# Variants of a minibinder against HigB

The target was the bacterial mRNA interferase HigB.

Target sequence: MQVLGKDKLVDFYKKHANVKSALEAWVSEAQSACWKTPQDIKDRYRSADFLDGNRVVFNIKGNHYRLVVKVRYQNGIAVIEWVGTHAQYDKQRF

Starting binder: GSASAKEVYNAQQKLSKKVLKLLKKLIKQGKSSGEIYDDAEKFIKDYMKDDKIFRKVEGTKAYENAEENVFGVVFKVLIPLEKKILAAKQ

Computed backbone of the complex, before any changes:
Amino acid sequence: MQVLGKDKLVDFYKKHANVKSALEAWVSEAQSACWKTPQDIKDRYRSADFLDGNRVVFNIKGNHYRLVVKVRYQNGIAVIEWVGTHAQYDKQRF
Amino acid sequence: GSASAKEVYNAQQKLSKKVLKLLKKLIKQGKSSGEIYDDAEKFIKDYMKDDKIFRKVEGTKAYENAEENVFGVVFKVLIPLEKKILAAKQ
């Protein structure tokens, strides 16, 4: 996949240094993957949640962090929409 | 009513030109690739929802193909921009 919006990850782990390696691992894996359907994501990320509008919520570093990504399967694009703590996610309206 | 393939293609090209103009403006403003994507997506979806030609083919494969082709223009600009932004942060 081509991953866009990675600047949001950089900004986040400047404030949450303990998540940096996990987010970098996710980016590396996503960029090496070819997700053609939601099942391709579910096969690798069993705890991922699928929301309306082609949004996928990934659990990062266990249940501590959430990564929200809009996936355009036909274009091979993953757009990072939001990253935050579990508590911050619970306050969001996706 | 229905719209012909030529009418949909012409509407797609018109929207693509407007999107390119928007992208150039947003880049000049110093927006990030994620911000530019969000603004472009809203503009495209609002435009296609209200356009007379796209409305005639709403819910069809012709509509979906036109939308994906317009988003293709967005990604053709944003992929190299993302790489430049991240290289500058290293």
């Amino acid at each position: 996949m081509q991953v866009l919006g990675k600047d949001k990850l950089v900004d986040f782990y400047k404030k949450h240094a303990n998540v940096k390696s996990a987010l970098e691992a996710w980016v590396s894996e996503a960029q090496s993957a070819c997700w053609k359907t939601p099942q391709d994501i579910k096969d690798r990320y069993r705890s991922a949640d699928f929301l309306d509008g082609n949004r996928v919520v990934f659990n990062i570093k266990g249940n501590h962090y959430r990564l929200v990504v809009k996936v355009r399967y036909q274009n091979g694009i993953a757009v990072i929409e939001w990253v935050g703590t579990h508590a911050q996610y619970d306050k969001q309206r996706f | 009513g229905s719209a012909s393939a030529k009418e949909v293609y012409n509407a797609q090209q018109k929207l693509s030109k407007k999107v390119l103009k928007l992208l150039k403006k947003l880049i000049k403003q110093g927006k990030s690739s994620g911000e530019i994507y969000d603004d472009a997506e809203k503009f495209i979806k609002d435009y296609m929802k209200d356009d007379k030609i796209f409305r005639k083919v709403e819910g069809t494969k012709a509509y979906e193909n036109a939308e994906e082709n317009v988003f293709g223009v967005v990604f053709k600009v944003l992929i190299p921009l993302e790489k430049k932004i991240l290289a500058a942060k290293q």

All structures and binding effects here are model predictions, so experiments might show something different.

## E82Y

In this binder, E82Y sharply reduced predicted binding. E82, on helix 4, had rested against target L4 and K6 and hydrogen-bonded to the backbone of target G5 and K6. The mutant could not be placed reliably, perhaps because tyrosine could not reproduce the carboxylate's hold on that backbone. The starting design remained the template, meaning the best design so far.

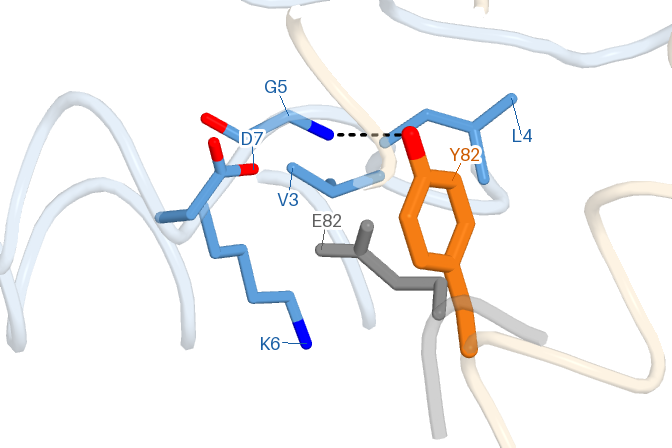
E82Y, with the old side chain gray, the new one orange and target V3 through D7 blue. These views use one predicted model apiece and draw its polar contacts as dashes; the text follows the consensus of the predictions, so the two can differ.

## Y37F

The predicted verdict on Y37F was roughly steady binding, so the template stood. On helix 2, Y37 had touched target V79. Phenylalanine also reached target K70 and R72, and binder S33 gained a hydrogen bond to the target's G5 backbone. The hydroxyl appeared dispensable.

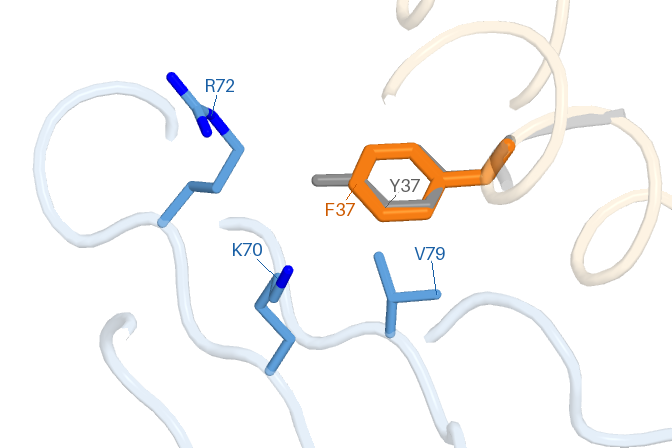
Y37F beside target K70, R72 and V79.

## E82I

Carrying E82I, the binder was expected to attach far less firmly. As with tyrosine, no dependable binding arrangement emerged. An isoleucine side chain cannot hydrogen-bond, which suggested that hydrophobic bulk was no substitute for bonds to the target backbone.

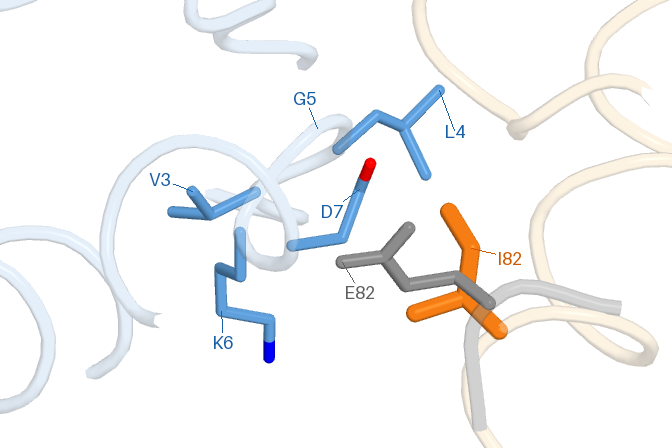
E82I, overlaid on the template's pose, with target V3 through D7.

## F71R

F71R reduced the binder's modelled affinity. F71, on helix 4, had lain against target R72. Arginine kept that contact but brought two positive charges together, probably at a cost. Binder E68 and I79 also lost their packing against target Q74 and I77, respectively.

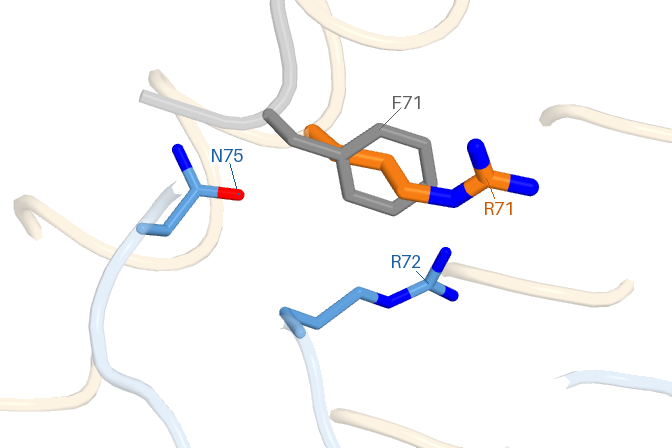
F71R beside target R72 and N75.

## E68N

For E68N, the computed verdict was improved binding. E68, on helix 4, had formed a salt bridge with target R72 and touched target Q74. Asparagine hydrogen-bonded to both and added a backbone hydrogen bond with target N75. These gains apparently outweighed losing that bridge, along with the links from binder S32 and D38 to target D7 and K8. This mutant became the template.

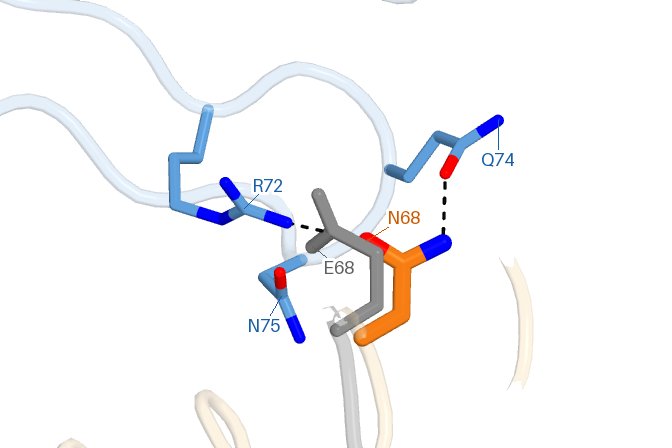
E68N among target R72, Q74 and N75.

## Y37I

With Y37I, the binder was predicted to hold less firmly. In the current template, Y37 lay against target R72 and V79, whereas isoleucine touched target L4 and V79. Since phenylalanine had been tolerated, the site seemed to prefer an aromatic ring to a shorter, branched chain.

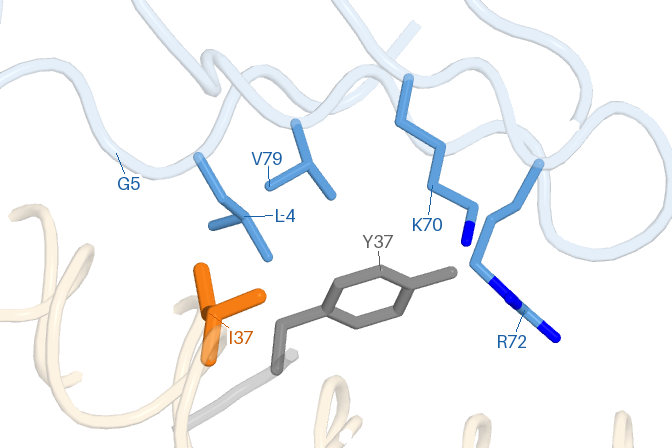
Y37I with target L4, G5, K70, R72 and V79.

## F75Y and K89I

Together, F75Y and K89I on helix 4 lowered predicted binding. Tyrosine kept the ring's contacts with target L4, R72, N75 and I77 and added a hydrogen bond to R72. Isoleucine still touched target V10 but gave up target D7 and the salt bridge with target D11. Binder N68 also stopped packing against target Q74. Either swap could have been responsible.

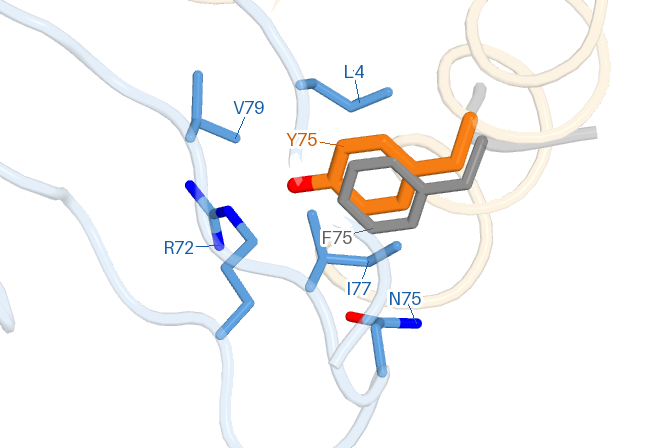
F75Y among target L4, R72, N75, I77 and V79.

## F71H and E82A

The modelled verdict on F71H with E82A was much weaker binding. Histidine still lay against target R72, but alanine only grazed target L4 and lost the backbone hydrogen bonds. Binder K89 also left target V10. Earlier swaps at position 82 made alanine a plausible cause, though this pair did not isolate it.

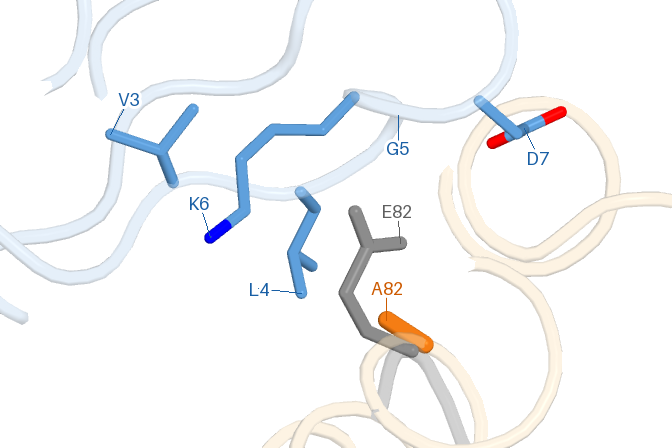
E82A beside target V3 through D7.

## G34S

Carrying G34S, the binder was expected to attach more firmly. Glycine on helix 2 had only brushed target G5 and V79, while serine packed against target E81. The small side chain may have filled a gap or steadied the helix. Although binder E41 lost its packing against target K70, the swap joined the template.

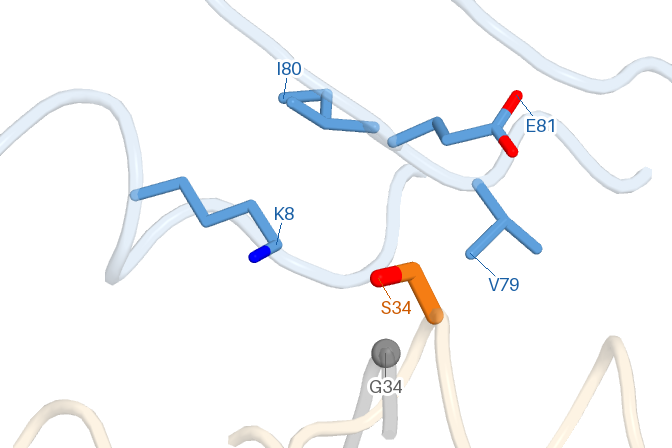
G34S with target K8, V79, I80 and E81.

## S34D and F75Y

In this binder, S34D with F75Y greatly reduced predicted binding. The mutant had no trustworthy placement from which to read contacts. Aspartate may have been repelled by target E81, which serine had touched, but F75Y could also have contributed.

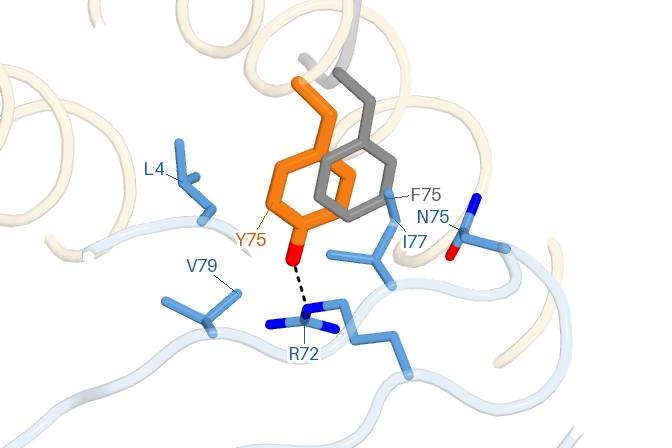
F75Y with target L4, R72, N75, I77 and V79.

## F71D

The predicted verdict on F71D was far worse binding. Aspartate traded the ring's packing for a salt bridge with target R72, while binder E67 lost its own bridge to that arginine and binder D38 lost one to target K70. With both charges faring poorly here, a flat ring against the arginine seemed more useful than charge pairing.

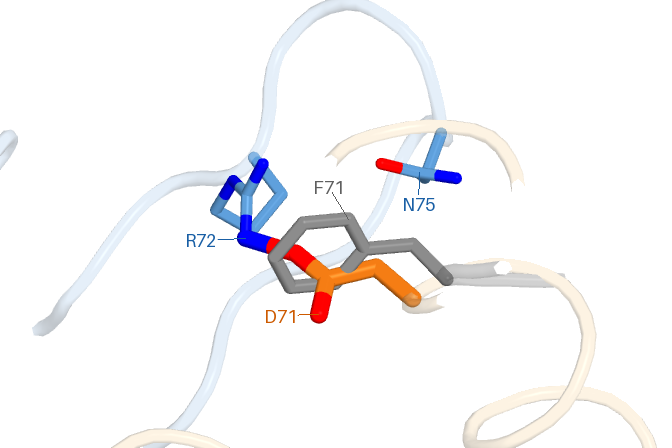
F71D beside target R72 and N75.

## E82W and L86V

With E82W and L86V, the binder was predicted to hold much less firmly. Tryptophan touched target L4 and G5 without the backbone hydrogen bonds. Valine, a turn further along helix 4, kept target K6 but lost target D7. Elsewhere, binder D38 lost its bridge to target K70, while binder E41 and N68 gained contacts. The result fitted a need for a carboxylate at 82, without separating the swaps.

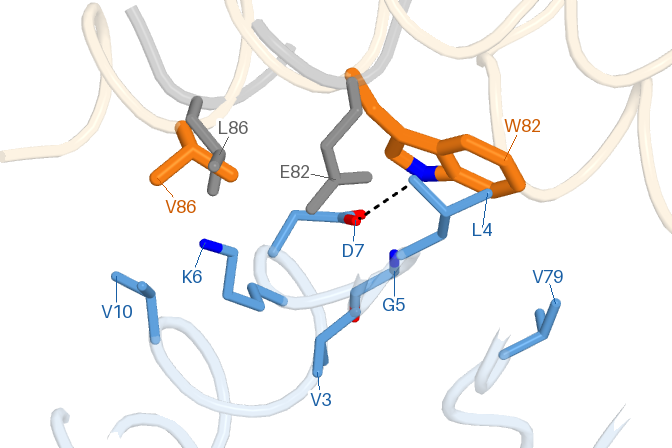
E82W and L86V with target V3 through D7, V10 and V79.

## S33I

S33I boosted the binder's computed affinity. Serine on helix 2 had scarcely reached target G5 and V79, whereas isoleucine settled against target L4 and G5. The larger nonpolar side chain probably buried more of that hydrophobic patch. This mutant became the template.

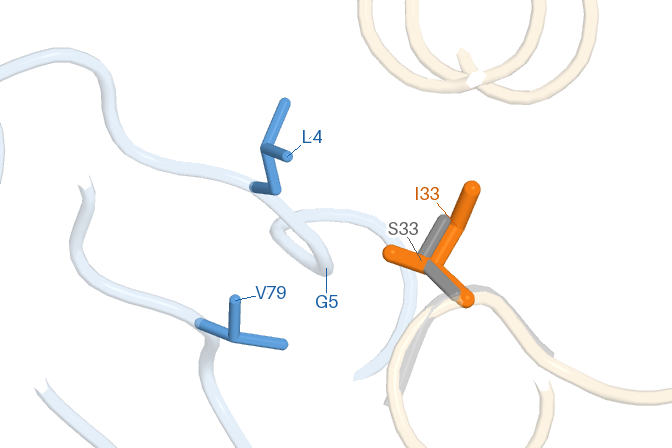
S33I beside target L4, G5 and V79.

## N68T

For N68T, the modelled verdict was essentially unchanged binding, and asparagine stayed. Threonine lost the hydrogen bond to target R72 but kept the backbone bond with target N75, while binder E67 gained packing against R72. Either compact, neutral polar residue seemed to serve.

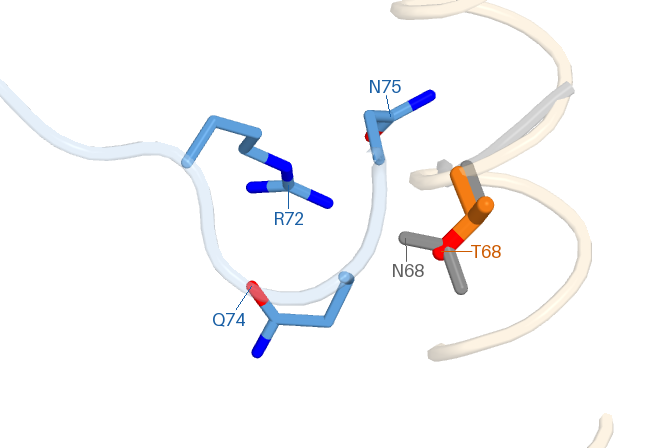
N68T among target R72, Q74 and N75.

## D38N and E82D

Carrying D38N and E82D, the binder was expected to attach more firmly. On helix 2, D38 had paired with target K70 but sat near the like charge of target E81. Asparagine hydrogen-bonded to both, plausibly easing repulsion. The shorter D82 kept target L4 and the G5 backbone bond but lost target K6, and binder L78 lost its contact with L4. Both swaps entered the template, with their separate contributions unknown.

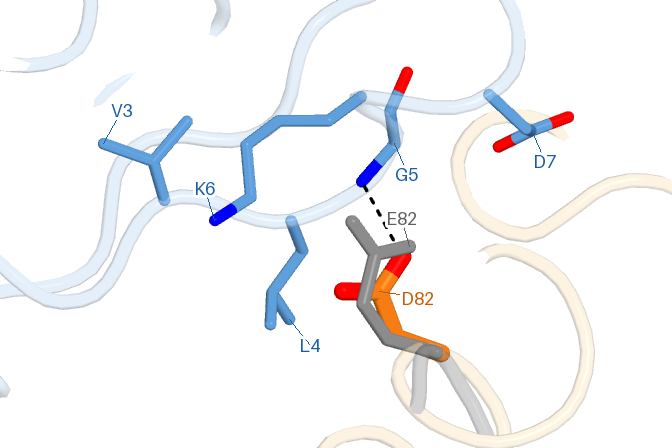
E82D beside target V3 through D7.

## E41D

In this binder, E41D left predicted binding about the same. Both acids formed a salt bridge from helix 2 to target K70, suggesting that side-chain length mattered little. The template kept E41.

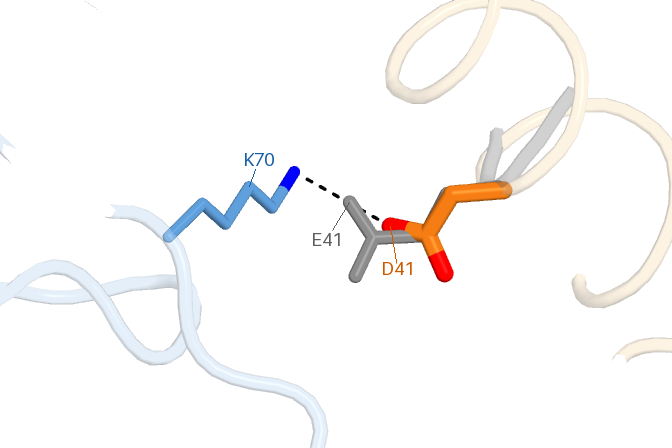
E41D beside target K70.

## S33I, G34S, D38N, E68N and E82D together

The best design overall carried these five swaps and was predicted to bind far better than the start, with a confidently modelled interface.

Final binder: GSASAKEVYNAQQKLSKKVLKLLKKLIKQGKSISEIYNDAEKFIKDYMKDDKIFRKVEGTKAYENAENNVFGVVFKVLIPLDKKILAAKQ

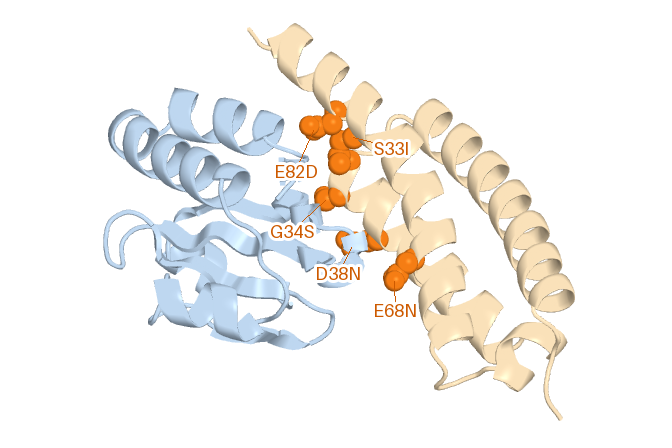
The final complex, with the target pale blue, the binder pale orange and side chains changed from the start as orange spheres.

The predictions favored an interface built on binder helices 2 and 4. Position 82 preferred a carboxylate that could hydrogen-bond to the target backbone around G5, despite nearby target D7. Aromatic rings suited binder position 37, against target V79, and position 71, against target R72. Binder F75 covered target L4 and I77, though it was never changed alone, and isoleucine at 33 extended the packing over L4.

Near target E81, the predictions favored neutral polar binder residues, serine at 34 and probably asparagine at 38. Asparagine or threonine suited binder position 68, either acid at 41 paired with target K70, and K89 retained its bridge to target D11. They disfavored nonpolar or aromatic side chains at binder position 82, either charge at 71, isoleucine at 37 and, less certainly, acids facing target E81.